The target was a four helix bundle protein from Candidatus Saccharibacteria bacterium.

Target sequence: MEGNSNDKPARSFKDLRVWQESYKLSIGIYKLCDSFPAHERYGLSSQMCRAAVSVSSNIAEGFGRRSAKEKDQFYSMANGSLTELENQILIARGINYATDKVAEKYLEQCATVHKMLITLQKVNKNRS

Starting minibinder sequence: SLRENYGYDPNMSDEDKLDIAEYVIAMLLQGDGDPDDLSPEERADYDEAVRLKEEMLRKLAAR

Backbone model:
């Protein structure tokens, strides 16, 4: 009778809300980039998808590191990639590859992940 | 305490409190960790984080 695995503590980056939100963001950005003109395949589309994947990748890597210093370095890199993605979303809106509504949705997701990263970095730096 | 060891602030939003609680649990039991193997201070923090998580889940569900 193994039906209540939800009682288990979190054991993986996949259990962190910050990772889950960054993953959803990455999936959304891939879908958004599919709508861009074909000539952007190796331009803006590629750059945005790479930045989005880097956010969740650095969160996962940071969680997997043992030292607080290494964790902080990876979470800082995740935040840097998030800022790059925010800039690219603004560009996509400015050149009408994304509507204002779609861009605002993804910018709000970026802000959510950013706030969570700051909270994790604060907790991580106060670890004793 | 979560305040002393993890920078918990009782004036944080409920969502932030939940995120901290989940993160502390995950760090203390990273991998196949067992709460019973934690030091007394770590166990106290773990128990506090579990209580906080449960409280925040109930509070957020009621909104």
């Amino acid at each position: 009778m193994e039906g209540n695995s939800n009682d288990k503590p979190a054991r993986s980056f996949k259990d962190l809300r910050v990772w889950q939100e960054s993953y959803k963001l990455s999936i959304g950005i891939y879908k958004l980039c599919d709508s861009f003109p074909a000539h952007e395949r190796y331009g803006l589309s590629s750059q945005m998808c790479r930045a989005a994947v880097s956010v969740s990748s650095n969160i996962a890597e940071g969680f997997g590191r043992r030292s607080a210093k290494e964790k902080d370095q990876f979470y800082s890199m995740a935040n840097g990639s998030l800022t790059e993605l925010e800039n690219q979303i603004l560009i996509a809106r400015g050149i009408n590859y994304a509507t204002d509504k779609v861009a605002e949705k993804y910018l709000e997701q970026c802000a959510t992940v950013h706030k969570m990263l700051i909270t994790l970095q604060k907790v991580n730096k106060n670890r004793s | 305490s979560l305040r002393e060891n993890y920078g918990y602030d009782p004036n944080m939003s409920d969502e932030d409190k939940l995120d901290i609680a989940e993160y502390v649990i995950a760090m203390l039991l990273q991998g196949d960790g067992d709460p019973d193997d934690l030091s007394p201070e770590e166990r106290a923090d773990y128990d506090e984080a579990v209580r906080l998580k449960e409280e925040m889940l109930r509070k957020l569900a009621a909104r």

All structures and outcomes described here were computed predictions, untested by experiment.

## Variant 1

Following the binder substitutions Met12 to Gln and Leu29 to Trp, predicted binding was weaker than for the starting design, which remained the reference (the best design so far). Met12, in a loop, had only grazed target Lys122, while Leu29, in helix 2, had rested against target Pro9. The variant could not be placed reliably on the target, leaving its contacts unknown.

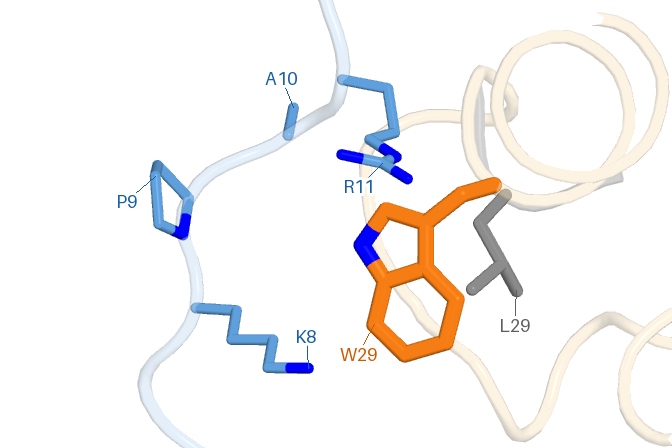
Leu29 to Trp near target Pro9 and Ala10, with the old side chain gray, the new one orange and target residues blue. Only one of the repeated predictions is pictured each time, with dashes for its possible hydrogen bonds; the description keeps to bonds found in a majority of the models.

## Variant 2

Asp16 to Asn and Asp19 to Glu rendered the binder less potent in predicted binding. These helix 2 aspartates had formed salt bridges with target Lys115 and Arg17, respectively. No dependable complex emerged; lost charge at position 16 or altered reach at position 19 may have been responsible.

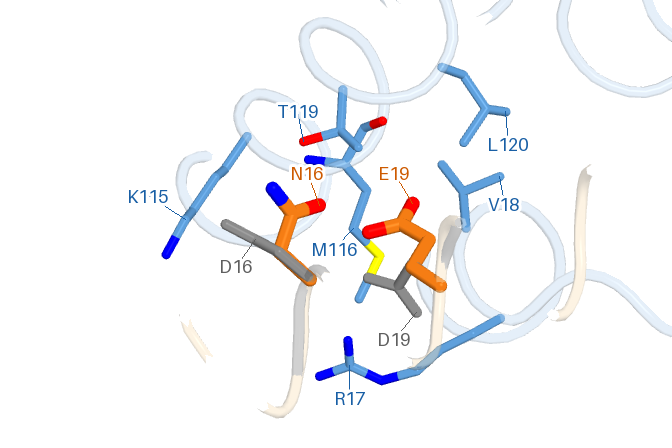
Asp16 to Asn and Asp19 to Glu, overlaid on the reference pose near target Arg17 and Lys115.

## Variant 3

With Gly7 to Tyr, predicted binding was essentially unaffected. The loop glycine had brushed target Lys122 and Asn126, whereas tyrosine lay against target Lys122 and Val123. The added packing brought no evident benefit, and the substitution was not retained.

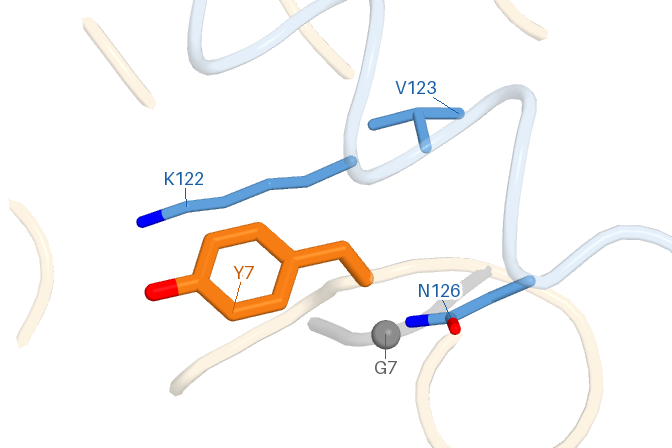
Gly7 to Tyr beside target Lys122, Val123 and Asn126.

## Variant 4

The variant carrying Ile20 to Tyr and Met27 to Asn was predicted to bind more loosely than the reference. In helix 2, Ile20 had packed against target Thr119 and Val123, and Met27 had skimmed target Phe63, Val123, Asn124 and Arg127. The new arrangement was uncertain, but either a bulky ring or a polar amide could have disturbed this face.

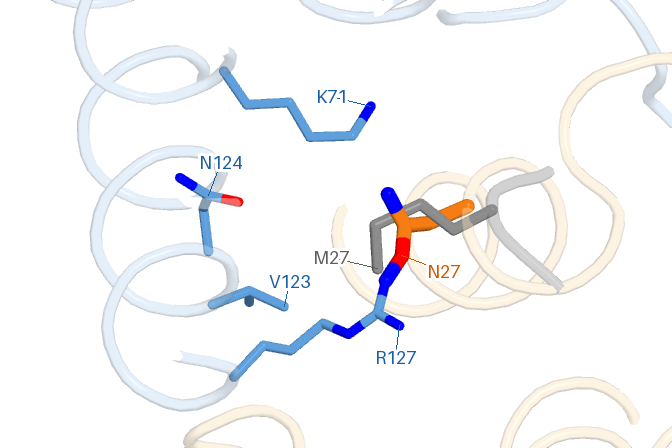
Met27 to Asn near target Lys71, Val123, Asn124 and Arg127.

## Variant 5

Asp19 to Tyr and Met27 to Leu yielded a binder expected to grip about as firmly as the reference, which was kept. Tyr19 exchanged the salt bridge for packing against target Arg17, Val18, Met116, Thr119 and Leu120 and a hydrogen bond to the Met116 backbone. Leu27 met target Arg127. Binder Glu22 took over the pairing with target Arg17, perhaps offsetting the loss of aspartate.

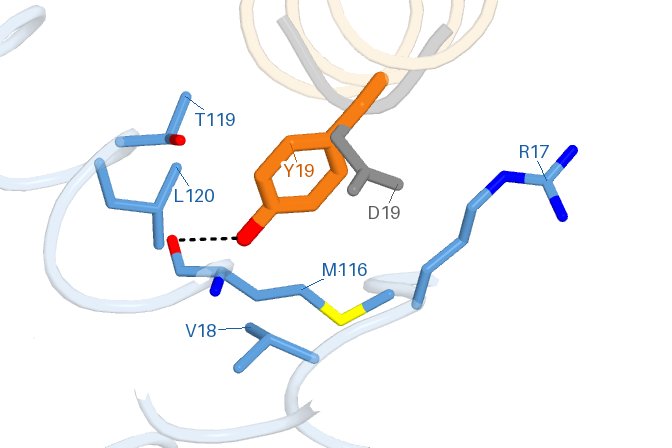
Asp19 to Tyr among target Arg17, Met116, Thr119 and Leu120.

## Variant 6

Following Ala26 to Gly and Leu29 to Tyr, the binder was predicted to bind less tightly. Ala26 had sat against target Ala10 and Phe63, and Leu29 against target Pro9; the new contacts could not be established. Glycine removes a packing methyl group and may have loosened helix 2, although the larger tyrosine could also have contributed.

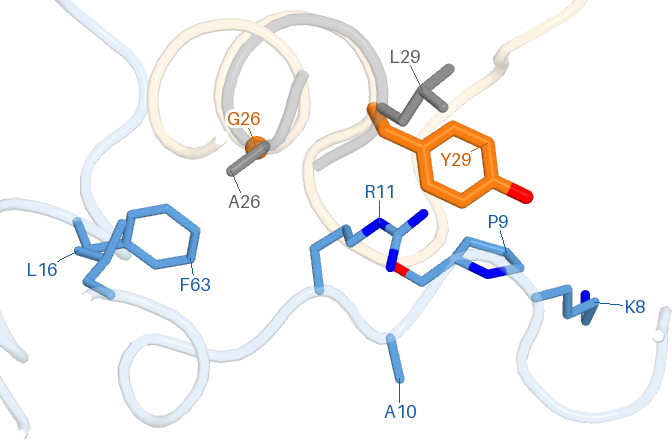
Ala26 to Gly and Leu29 to Tyr near target Pro9, Ala10 and Phe63.

## Variant 7

Met12 to Val raised the binder's predicted potency, and this variant became the reference. Methionine had made only marginal contact with target Lys122, and valine made no persistent target contact. Elsewhere, the backbones of binder Glu4 and Asn5 gained hydrogen bonds to target Ser128, and binder Tyr23 gained one to target Asn124. The benefit was therefore probably indirect, perhaps through a shift in the loop.

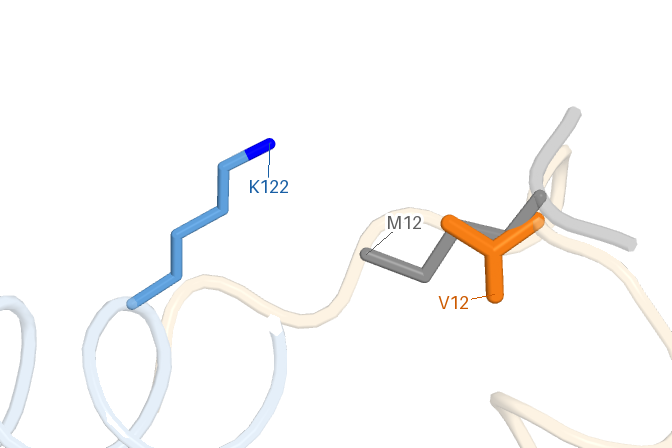
Met12 to Val near target Lys122.

## Variant 8

With Tyr23 to Phe and Gly31 to Leu, predicted binding suffered severely. Tyr23, in helix 2, had nestled among target Leu16, Tyr75, Leu120 and Val123 and hydrogen-bonded to target Tyr75 and Asn124. Loop residue Gly31 had shared a backbone hydrogen bond with target Arg11. No reliable placement was found; loss of the hydroxyl and restriction of the loop were both plausible causes.

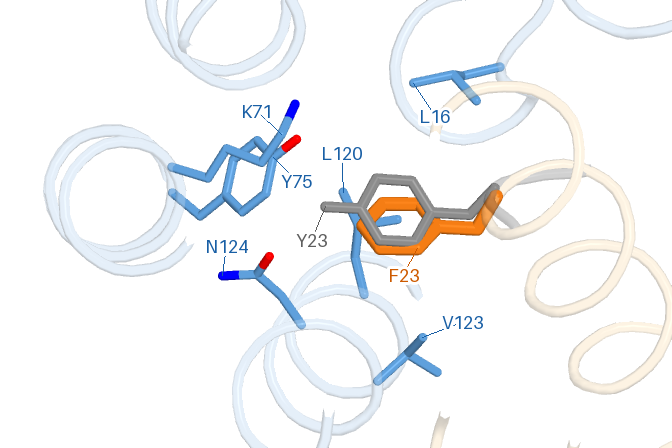
Tyr23 to Phe, overlaid on the reference pose near target Tyr75, Leu120 and Asn124.

## Variant 9

The variant combining Tyr23 to Phe with Ala26 to Gly was predicted to bind far more loosely. It lacked both the hydroxyl that had engaged target Tyr75 and Asn124 and the methyl group that had met target Ala10 and Phe63. Its binding geometry was unresolved, and the two losses could not be weighed separately.

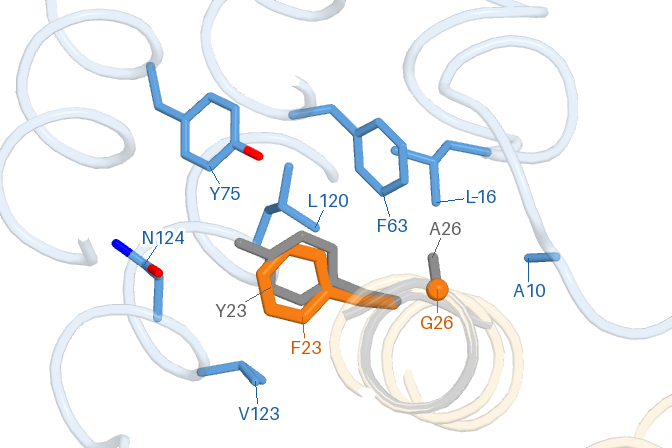
Tyr23 to Phe and Ala26 to Gly, overlaid on the reference pose near target Phe63, Tyr75 and Asn124.

## Variant 10

Tyr6 to Ala and Ile25 to Val yielded a predicted grip comparable to that of the reference, and neither was retained. Position 6, in helix 1, lost its packing against target Val123 and Arg127; position 25, in helix 2, kept target Pro9 but lost Ala10. Hydrogen bonds to target Ser128 and Lys8 also disappeared. New contacts may have compensated: binder Tyr23 reached target Phe63, and binder Ala26 hydrogen-bonded to the target Ala10 backbone and touched target Arg11.

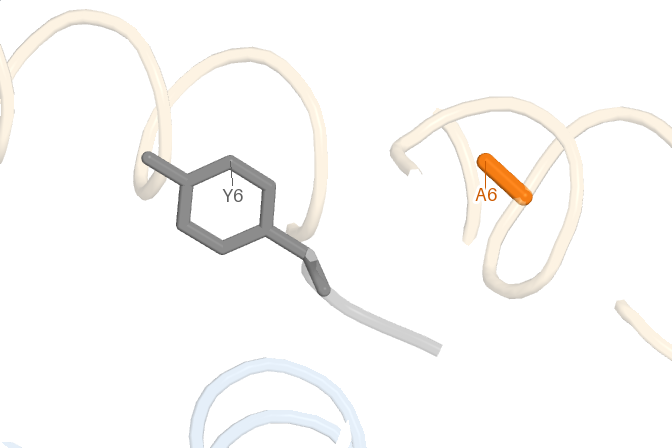
Tyr6 to Ala, with the reference binder overlaid on the new pose and no target residue close enough to draw.

## Variant 11

Following Asp19 to Thr and Met27 to Leu, the binder was predicted to bind far more tightly and became the reference. Thr19 replaced the salt bridge to target Arg17 with a hydrogen bond and packed against target Met116 and Thr119. Leu27 kept contact with target Arg127 and added Lys71. Binder Glu15, Leu18 and Glu22 gained contacts with target Arg17, while binder Lys53 lost its hydrogen bond to target Lys8. Threonine's hydroxyl and methyl groups plausibly suited this partly polar, partly nonpolar patch, although neither substitution was tested alone.

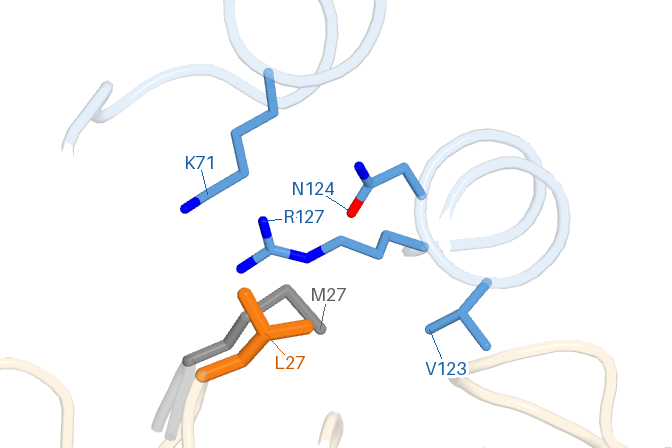
Met27 to Leu near target Lys71 and Arg127.

## Variant 12

Ala26 to Gln and Asp32 to Trp rendered the binder much less potent in the prediction. Ala26 had abutted target Phe63, while loop residue Asp32 had scarcely reached target Arg11. The complex could not be modelled with confidence. Glutamine may have overfilled the space at position 26, but an effect of tryptophan was not excluded.

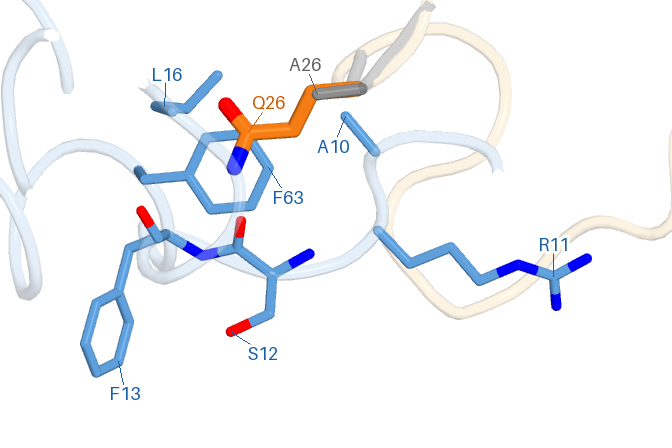
Ala26 to Gln, overlaid on the reference pose near target Ala10, Phe13 and Phe63.

## Variant 13

With Glu22 to Gln and Leu27 to Met, computed binding deteriorated sharply. Glu22, in helix 2, had lain against target Leu16 and Arg17, forming a salt bridge with the arginine and a hydrogen bond to its backbone. Leu27 had contacted target Lys71 and Arg127. No trustworthy pose emerged, so loss of the charge, the leucine packing or both may have mattered.

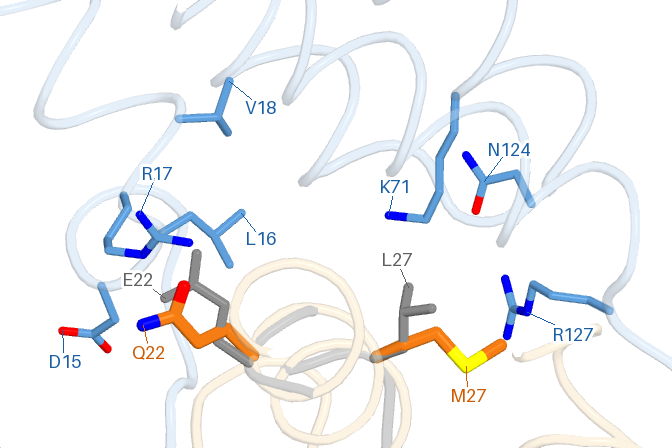
Glu22 to Gln and Leu27 to Met, overlaid on the reference pose near target Arg17, Lys71 and Arg127.

## Variant 14

The variant bearing Tyr23 to Phe and Leu27 to Phe was predicted to be a much looser binder. Phe27 preserved the contacts with target Lys71 and Arg127. Phe23 still touched target Leu120, Val123 and Asn124 and reached Arg127, but lost the tyrosine's hydrogen bonds and its packing against target Leu16, Phe63 and Tyr75. This suggested that the hydroxyl helped seat the ring. A new hydrogen bond between binder Asp16 and target Thr119 apparently did not compensate.

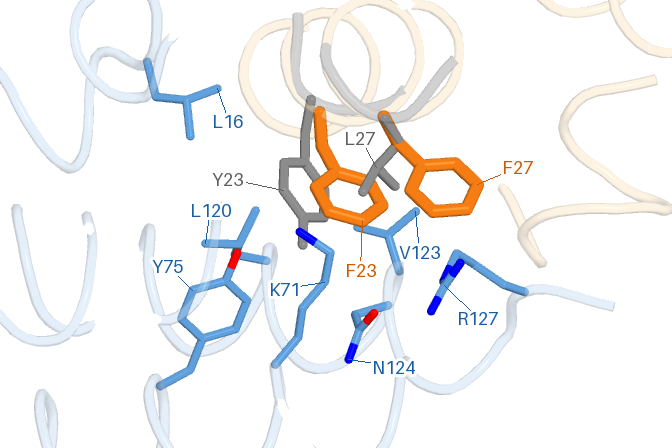
Tyr23 to Phe and Leu27 to Phe among target Lys71, Tyr75, Asn124 and Arg127.

## Variant 15

Tyr23 to Trp and Asp32 to Glu yielded a binder expected to grip far less firmly. Its contacts could not be assigned. Because Asp32 had only brushed target Arg11, the likelier cause was the larger indole failing to reproduce tyrosine's fit against target Tyr75 and Asn124.

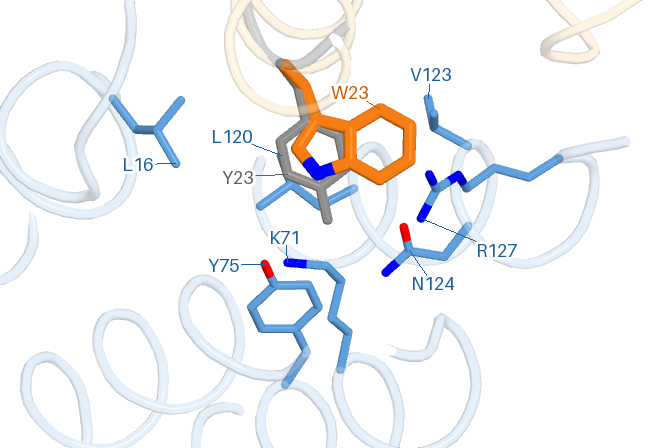
Tyr23 to Trp, overlaid on the reference pose near target Leu16, Tyr75 and Asn124.

## Variant 16

Following Asp34 to Glu, the binder was predicted to bind about as tightly as the reference, which stood. The loop aspartate had made no lasting target contact, whereas the longer glutamate formed a salt bridge with target Arg11. The cost of desolvating and ordering these side chains may have cancelled any gain.

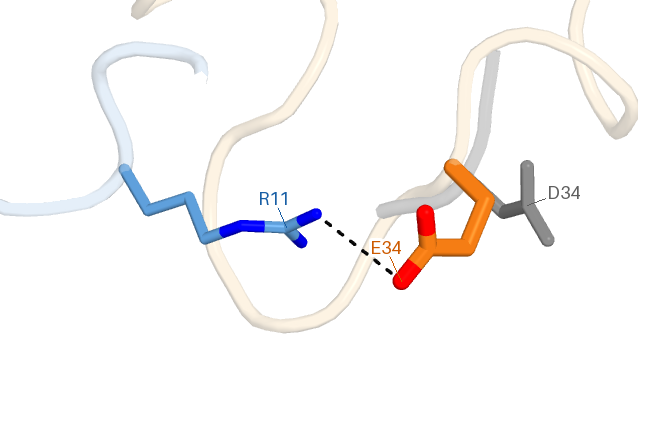
Asp34 to Glu beside target Arg11.

## Variant 17

Glu22 to Gln and Ala26 to Phe greatly reduced the binder's predicted potency. The former removed the charge paired with target Arg17, and the latter placed a large ring where a methyl group had met target Phe63. Either could have disrupted the interface, but no credible complex was available to distinguish them.

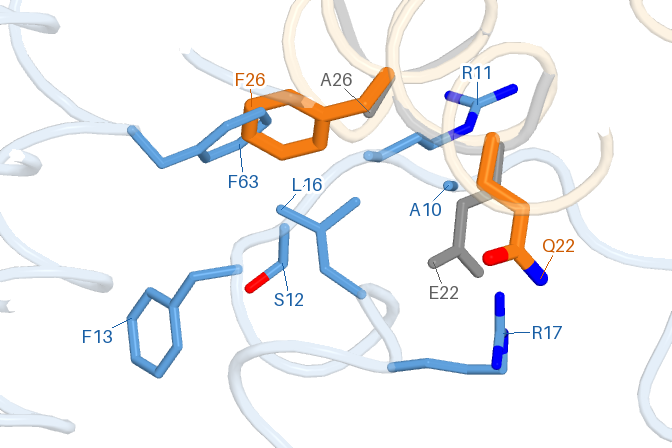
Glu22 to Gln and Ala26 to Phe, overlaid on the reference pose near target Ala10, Arg17 and Phe63.

## Variant 18

With Tyr6 to Trp and Gly33 to Lys, predicted binding improved, and both were retained. Trp6 lay against target Val123 and Arg127, as tyrosine had. In the loop, Lys33 only grazed target Arg11, to which the glycine backbone had hydrogen-bonded, and binder Leu27 lost contact with target Arg127. The broader ring may have buried more surface, but the contacts did not explain the gain.

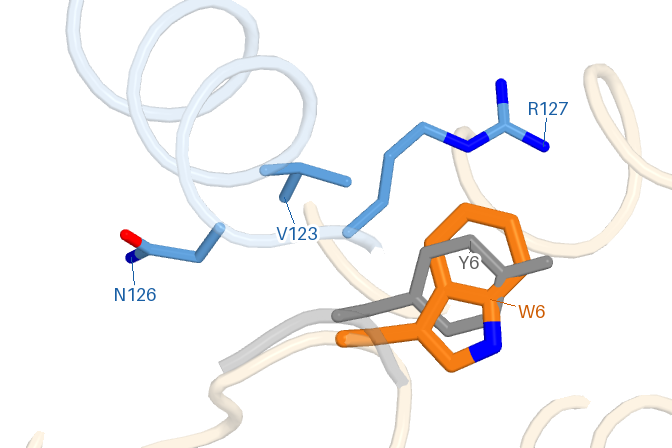
Tyr6 to Trp beside target Val123, Asn126 and Arg127.

## Final design and target preferences

Variant 18 was the best overall and was predicted to bind far more tightly than the starting design. It carried Tyr6 to Trp, Met12 to Val, Asp19 to Thr, Met27 to Leu and Gly33 to Lys.

Final sequence: SLRENWGYDPNVSDEDKLTIAEYVIALLLQGDKDPDDLSPEERADYDEAVRLKEEMLRKLAAR

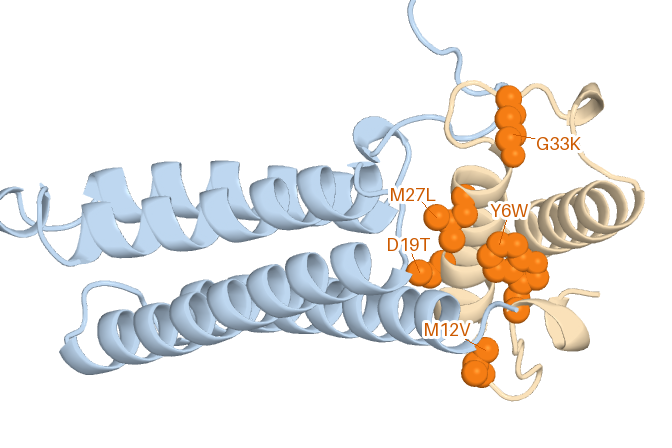
The final complex, with the target pale blue, the binder pale orange and side chains differing from the start shown as orange spheres.

Binder helix 2 carried most of the confidently modelled interface. The predictions favored tyrosine at position 23, with its ring among target Leu16, Phe63, Leu120 and Val123 and its hydroxyl bonded to target Tyr75 and Asn124. Around target Arg17, they favored an acidic Glu22 and a small, polar Thr19, supported by packing from binder Leu18. Nonpolar binder side chains completed this face: Ile20 against target Thr119 and Val123, a compact Ala26 against target Ala10 and Phe63, Leu27 against target Lys71, and Ile25 and Leu29 against target Pro9.

Outside that helix, binder Asn5 and Gln30 hydrogen-bonded to the backbones of target Ser128 and Phe63, respectively, and Val12 appeared to help indirectly. Binder Trp6 covered target Val123 and Arg127, although an earlier variant had tolerated losing the ring at this position.

The predictions disfavored variants that replaced binder Tyr23 with Phe or Trp, neutralized Glu22, shrank or enlarged Ala26, or put aromatic rings at positions 20 or 29, as well as the pairing of Asn16 with Glu19. All of these changes came in pairs, so their individual costs were inferred. Extra loop contacts at positions 7 and 34 offered no predicted advantage.